# Variants of a minibinder against an F420-non-reducing hydrogenase subunit D domain

The target was a bacterial F420-non-reducing hydrogenase iron-sulfur subunit D domain-containing protein.

Target sequence: MSNEYRPHILGFLCNWCCYTAADSAGVGRYQYPPNLRIIRIMCTGRLDPCFPLEGLANGADGIFVGGCHPGECHYQDGNYHALVSAALVHELLARLDIAPERFLIDWASAAEGPNFVKIITSFTGRVAELGPLGRAEGKARNSLRQQLKQAAEAARGRKIRTGLINASKEMMKSRNFSRNNVAALVRNACGKALTEPT

Starting binder sequence: QTLEIERTDGNPVVASAPISNFSPEQITELLRAIIEFFLHDPDDEPDEDDVRKHREFLERLLREHPDNRSPLIRLLARRFGVDIDQ

Co-folded model of the target and the binder:
């Protein structure tokens, strides 16, 4: 296997589902790609959307978030909110013309160890094909990093936070968790704040 | 709430810190320091301004949270040259 390029992958894993699934897939954590760095969190529903943006701004080429299936979260309602946070991250990446494949949120239960390894391995391969941040985008890496830092700061803003809460409430009210619906809810609730200078 | 880090290569580093009493700004700066520690390419020269910013952040953090001598905070203090043991 060629060693020409190793993407920097930063993973945010839920302690209960995704981390346990990785352990159950084999003895120890030997199946992880060697270029993965893991930050463990209690629940991915508590993932601040600025964390993936800060990861890309500070040297990551790809961000992976692994959580429990929606509705199966150990903390009950946490992982539904992660869908809204992920949709905001994708919207911000799209506005910056950053390849959407650099960010993945996906799910595994503790019993799905082999599937979890497959998901991470496929994601790592996709990021390797894109190359370092900026390569596939045709843009200078430092320029994208500065834009990502600004986007992360904007994501902390009060208007965007309120929009995420409202989008999450609407998602739960409708029980429509489809990628397209959640993306539309986030654009509707946060779109004005996303176009304003910070 | 707790942040914990782990590397998958060679000799894994496992370190955690309680962060429940950190401000959102402090959590963001802590994350930036963790990412620099994690993603530092040993063949790259570190940006001296970034190293200074992380050191100053950790010094301020330790003044505001003097009882937080958790493994992650100690690891970052060593990395960025902050004397945590007085």
């Amino acid at each position: 296997m060629s060693n020409e390029y190793r993407p920097h992958i930063l993973g945010f894993l839920c302690n209960w589902c995704c981390y346990t699934a990785a352990d159950s897939a084999g003895v120890g954590r030997y199946q992880y790609p060697p270029n993965l760095r893991i930050i463990r969190i209690m629940c991915t529903g508590r993932l601040d959307p600025c964390f993936p943006l800060e990861g890309l701004a500070n040297g990551a080429d790809g961000i992976f978030v692994g959580g429990c299936h929606p509705g199966e979260c150990h903390y009950q309602d946490g992982n539904y909110h992660a869908l809204v946070s992920a949709a905001l991250v994708h919207e911000l990446l799209a506005r910056l013309d950053i390849a959407p494949e650099r960010f993945l949120i996906d799910w595994a239960s503790a019993a799905e160890g082999p599937n979890f390894v497959k998901i991470i391995t496929s994601f790592t391969g996709r990021v390797a094909e894109l190359g370092p941040l900026g390569r596939a985008e045709g843009k200078a890496r430092n320029s994208l990093r500065q834009q990502l830092k600004q986007a992360a700061e904007a994501a902390r803003g009060r208007k965007i936070r309120t929009g995420l809460i409202n989008a999450s409430k609407e998602m739960m009210k409708s029980r429509n968790f489809s990628r397209n619906n959640v993306a539309a809810l986030v654009r509707n609730a946060c779109g004005k704040a996303l176009t304003e200078p910070t | 709430q707790t942040l914990e880090i782990e590397r998958t290569d060679g000799n894994p580093v496992v370190a955690s810190a309680p962060i429940s009493n950190f401000s959102p700004e402090q959590i963001t700066e802590l994350l930036r320091a963790i990412i620099e520690f994690f993603l530092h390419d040993p063949d790259d020269e570190p940006d001296e301004d970034d190293v200074r910013k992380h050191r100053e952040f950790l010094e301020r953090l330790l003044r505001e949270h003097p009882d937080n001598r958790s493994p992650l905070i100690r690891l970052l203090a060593r990395r960025f040259g902050v004397d945590i043991d007085q």

All structures and effects on binding described here were computed predictions, and none was measured.

## The binder's first helix and first strand

Trial 1 made the change F38->D in the binder's first helix, where F38 had rested against target R37 and I39 and hydrogen-bonded to R37 through its backbone. In the presence of D38, predicted binding appeared diminished relative to the starting design, which was retained. The variant could not be placed reliably on the target. Although aspartate might have paired with the arginine, this site probably needed a nonpolar side chain to cover I39.

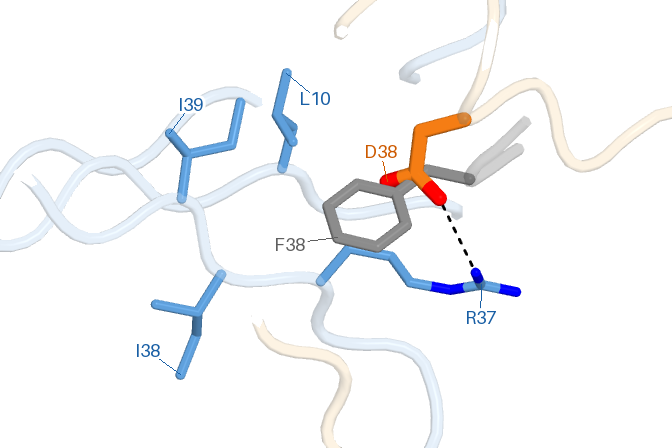
Binder change F38->D, with the old side chain in gray, the new one in orange, and target L10, R37, I38 and I39 in blue. Only one of the repeated predictions is pictured each time, with dashes for its possible hydrogen bonds; the description keeps to bonds found in a majority of the models.

Trial 2 combined E6->L in the first strand with R32->Y in the first helix. Binder E6 had formed a salt bridge with target R29, a hydrogen bond to Y19 and a backbone pairing with I38. Binder R32 had bridged to target E54 while lying near the like-charged R156. One would expect this variant to bind more weakly than the starting design, and it was set aside. Its position on the target was uncertain. The loss of charge pairing was a plausible cause, but neither change could be singled out.

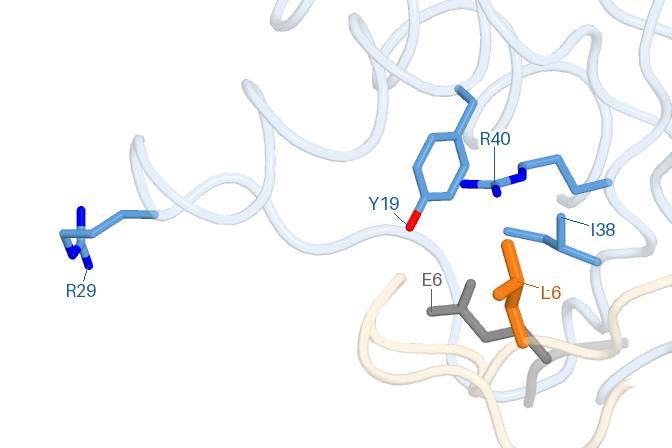
Binder change E6->L, with target Y19, R29, I38 and R40.

Trial 3 paired T8->M, in the loop after the strand, with E36->Y in the first helix. Binder T8 had touched target L36 and hydrogen-bonded to its backbone, whereas E36 had made no lasting contact. The model indicated that the pair greatly strengthened the interface, and the variant became the best design so far. M8 lay against target Y32, L36 and I38 and paired with the L36 backbone, while Y36 only grazed target N58. This trial alone could not show which change mattered.

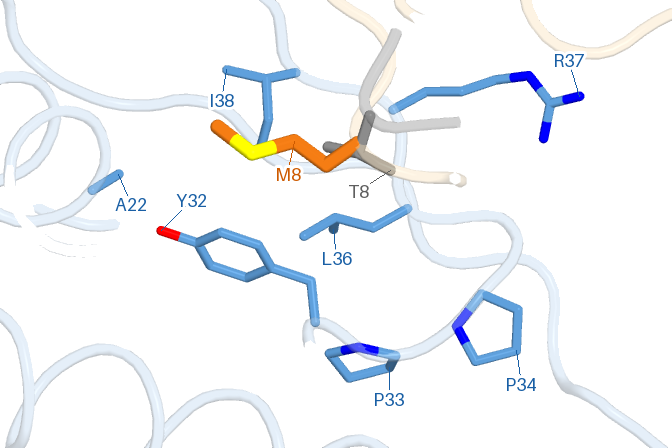
Binder change T8->M, with target residues including Y32, L36 and I38.

Trial 4 introduced R7->K in the strand and F38->L in the helix. Binder R7 had held its positive charge near target R37, against which F38 had packed. With both changes in place, the target was predicted to be engaged about as well as by the best design so far, and neither was kept. K7 preserved the like-charge approach, and L38 covered target R37 and I39, while salt bridges elsewhere were gained and lost. Each replacement conserved charge or nonpolar character, which may explain the similar result.

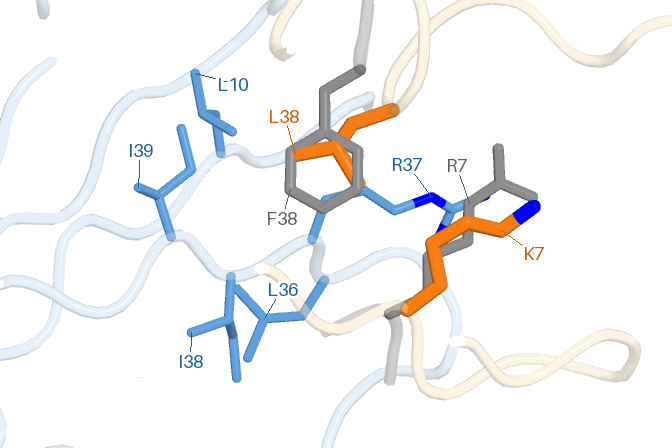
Binder changes F38->L and R7->K, with target L10, L36, R37, I38 and I39.

## The helix face and the neighbouring loop

Trial 5 shortened adjacent helix residues through I34->V and I35->V. Binder I34 had contacted target I39, and I35 had sat among target L10, F12, F51 and E54. Compared with the best design so far, these changes produced much looser predicted binding and were dropped. V34 still reached I39, but V35 no longer reached F12 or F51. Poorer filling of that aromatic patch was a likely cause, although position 35 was not varied alone.

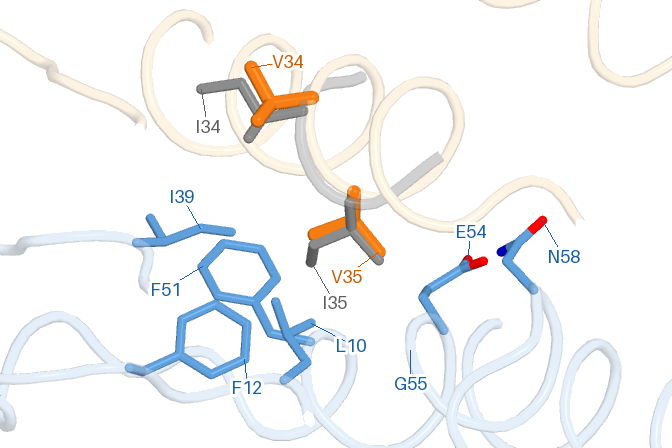
Binder changes I35->V and I34->V, with target residues including L10, F12, I39, F51 and E54.

Trial 6 applied M8->T, restoring the original loop residue in place of the methionine that had contacted target Y32, L36 and I38. With threonine present, modelled binding appeared enhanced, and the change was carried forward. T8 hydrogen-bonded to the target backbone at P33 and L36, suggesting that a small polar residue suited this spot. The design now differed from the start only by E36->Y, so the earlier gain could be assigned to the tyrosine, although its marginal contact did not explain the effect.

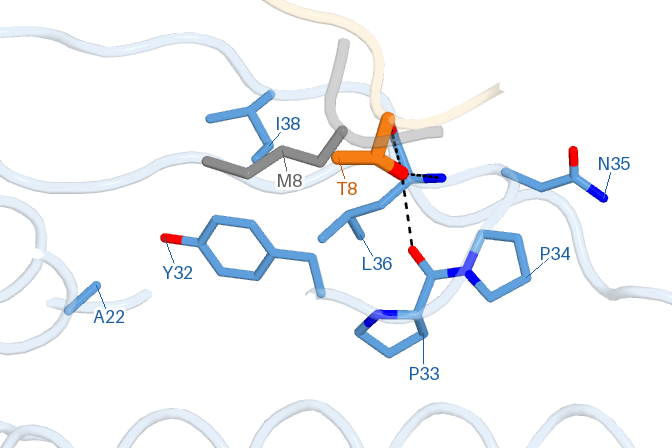
Binder change M8->T, with target residues including Y32, P33, L36 and I38.

Trial 7 made the change L31->T in the first helix, where leucine had leaned on target F51. The variant was expected to bind more tightly than the best design so far, and replaced it. T31 touched the same phenylalanine, so the contacts did not account for the advantage of the smaller, more polar residue.

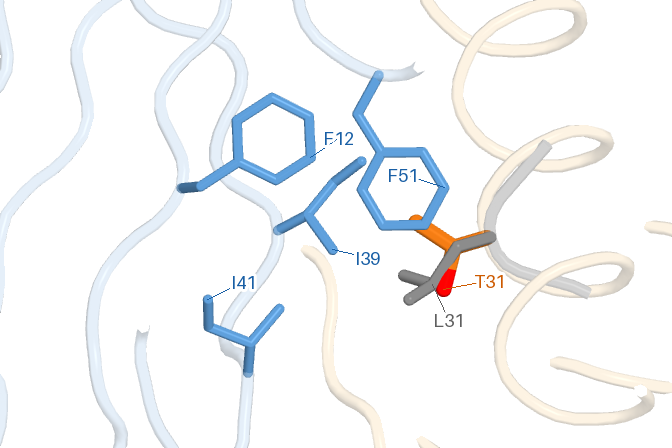
Binder change L31->T, with target F12, I39, I41 and F51.

Trial 8 combined E6->D in the strand with D9->Y in the loop. Binder E6 had paired with the backbone of target I38 and formed a salt bridge with R40, while D9 had no regular partner. According to the model, the changes weakened the interface, and they were discarded. D6 kept the backbone pairing and hydrogen-bonded to target Y19, but lost R40. Y9 settled against target Y32, and binder T8 lost its hydrogen bonds to the target. Either the shorter acid or a disturbed loop could have been responsible.

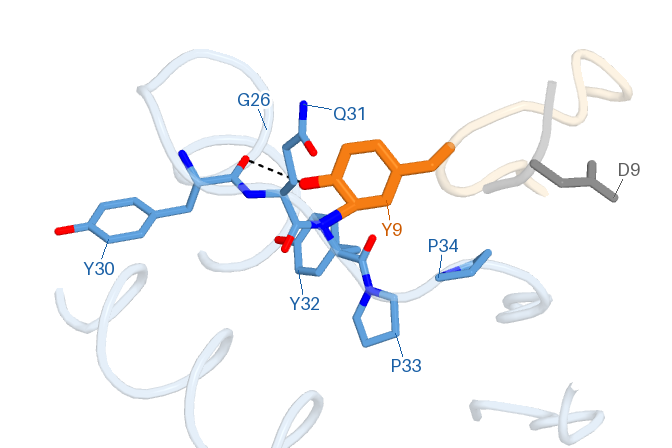
Binder change D9->Y, with target residues including Y30, Q31, Y32 and P33.

Trial 9 tested F38->L alone, at a point when the phenylalanine contacted target R37, I38 and I39. With leucine in place, predicted engagement of the target roughly matched that of the best design so far, which was retained. L38 kept the backbone hydrogen bond to R37 and the packing against R37 and I39. An aromatic ring therefore seemed unnecessary here.

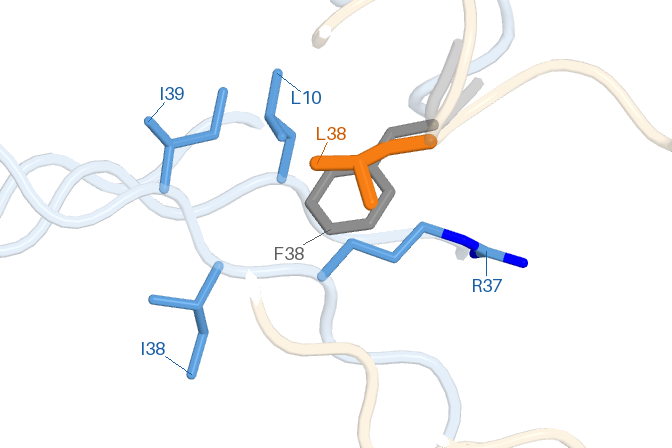
Binder change F38->L, with target L10, R37, I38 and I39.

## The charged rim

Trial 10 introduced D47->W in the loop after the binder's first helix, where aspartate had formed a salt bridge with target K149. The change produced about equivalent computed binding and was not adopted. W47 spread across target A57, N58, R145 and K149, and binder E25 gained a salt bridge with target R156. The new contacts may simply have offset the lost charge pair.

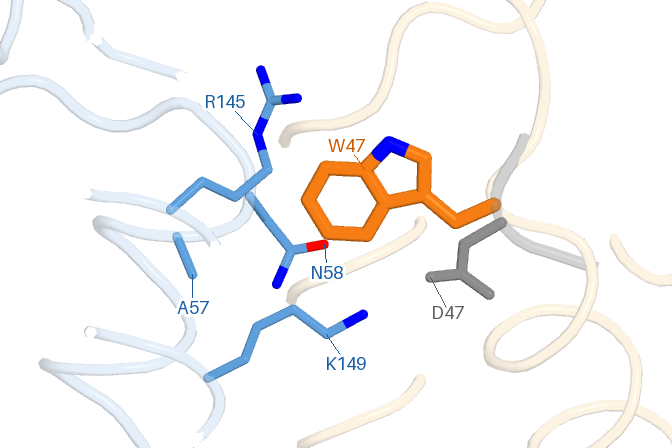
Binder change D47->W, with target A57, N58, R145 and K149.

Trial 11 placed P24->E and E29->W near the beginning of the first helix. Binder P24 had lacked a persistent contact, and E29 had paired with target R156. Predicted binding appeared essentially unaffected, and the best design so far stood. E24 formed a salt bridge with target R46, whereas W29 only brushed R156, so the gain and loss may have cancelled.

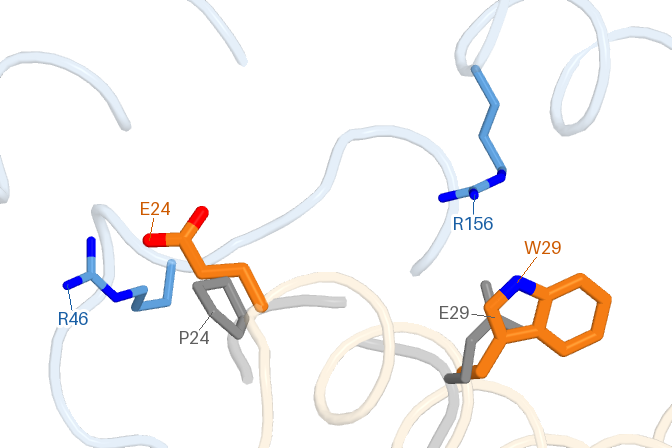
Binder changes E29->W and P24->E, with target R46 and R156.

## The target strand and its surroundings

Trial 12 combined I34->S with F38->L. Both helix residues had packed against target I39, and F38 had also touched R37 and I38. One would expect this variant to bind more tightly than the best design so far, and both changes were kept. S34 scarcely reached I39, L38 covered R37 and I39, and binder T31 now contacted I39 as well. Binder D47 also gained a salt bridge with target R145. Because F38->L alone had been neutral in the same background, the serine probably supplied the gain, alone or together with leucine, perhaps by letting the helix settle differently.

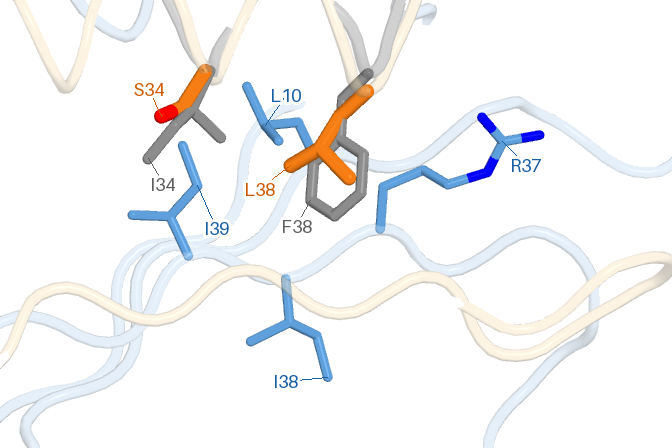
Binder changes F38->L and I34->S, with target L10, R37, I38 and I39.

Trial 13 made the changes T8->W in the loop and E25->D in the helix. Binder T8 had touched target R29 and hydrogen-bonded to the L36 backbone, and E25 had bridged to target R156. In the model, the interface remained about as strong, and the pair was not taken forward. W8 made only glancing contact with target P34, and D25 had no stable partner. The lost interactions thus seemed dispensable in this design.

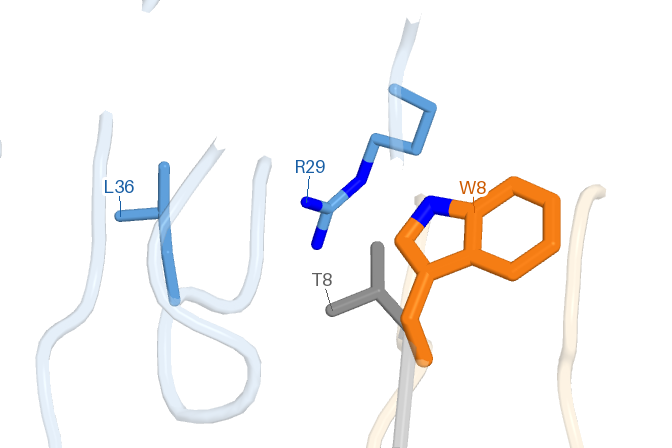
Binder change T8->W, with target R29 and L36.

Trial 14 applied E29->L to a helix glutamate that had paired with target R156. With L29 in place, the target was predicted to be engaged about as well as before, and glutamate was retained. Leucine hardly met R156. The salt bridge probably contributed little, as is common for charge pairs exposed to water.

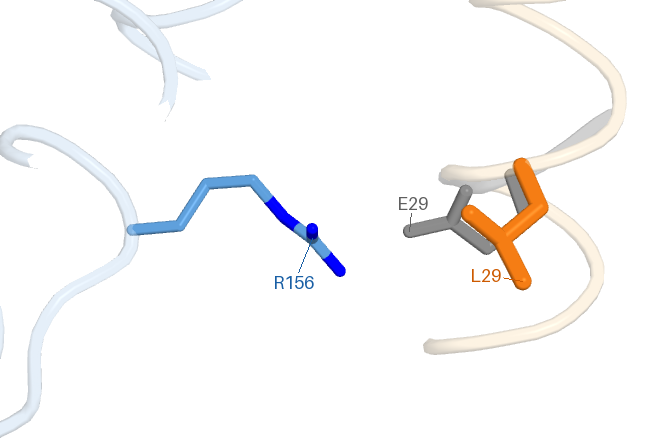
Binder change E29->L, with target R156.

Trial 15 introduced L38->K, where the helix leucine had covered target R37 and I39. Compared with the best design so far, lysine produced far looser predicted binding and was rejected. K38 kept the backbone hydrogen bond and the I39 contact but no longer packed against R37, and binder T31 lost its contact with I39. Repulsion by the arginine and the cost of placing a charge on a nonpolar surface were likely reasons.

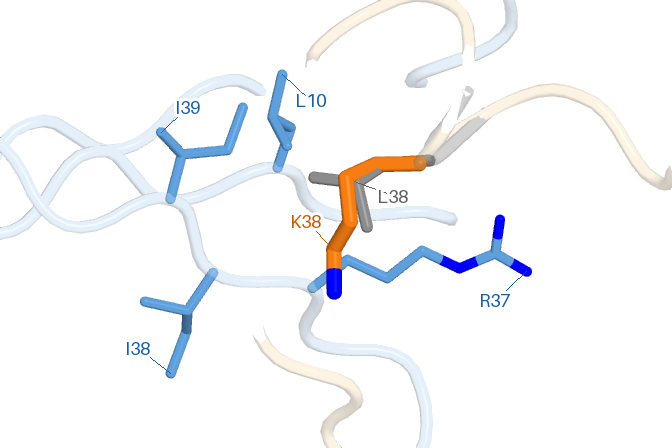
Binder change L38->K, with target L10, R37, I38 and I39.

## The interface as a whole

The best design overall came from trial 12 and carried L31->T, I34->S, E36->Y and F38->L. Its interface was modelled with confidence, and its predicted binding was far better than that of the starting design.

Final binder sequence: QTLEIERTDGNPVVASAPISNFSPEQITELTRASIYFLLHDPDDEPDEDDVRKHREFLERLLREHPDNRSPLIRLLARRFGVDIDQ

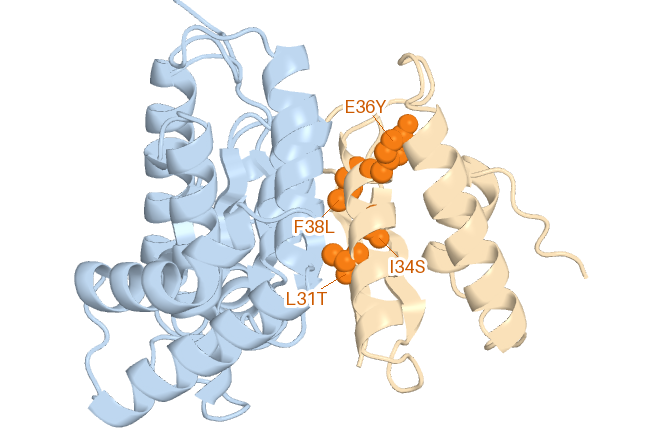
The whole final complex, with the target in pale blue, the binder in pale orange and the side chains that differ from the start as orange spheres.

The predictions favored a binder helix laid across the target's nonpolar patch of L10, F12, I39 and F51. Binder position 38 called for a hydrophobic residue, either leucine or phenylalanine, and isoleucine at 35 appeared to give the reach needed for the target's aromatic rings. Small hydroxyl-bearing residues were preferred at 31 and 34. Tyrosine was strongly favored over glutamate at 36, for reasons the contacts did not reveal.

Beside the helix, the favored design paired binder E4 and E6 with the target backbone at R40 and I38, their acidic side chains meeting target R40 and R29. Threonine was preferred to methionine at binder position 8. Salt bridges from binder positions 25, 29 and 47 seemed replaceable, and variants carrying tryptophan around the rim brought no predicted benefit. The predictions argued against a charge of either sign at binder position 38 and, less certainly because the changes came in pairs, against shortening I35 or replacing E6.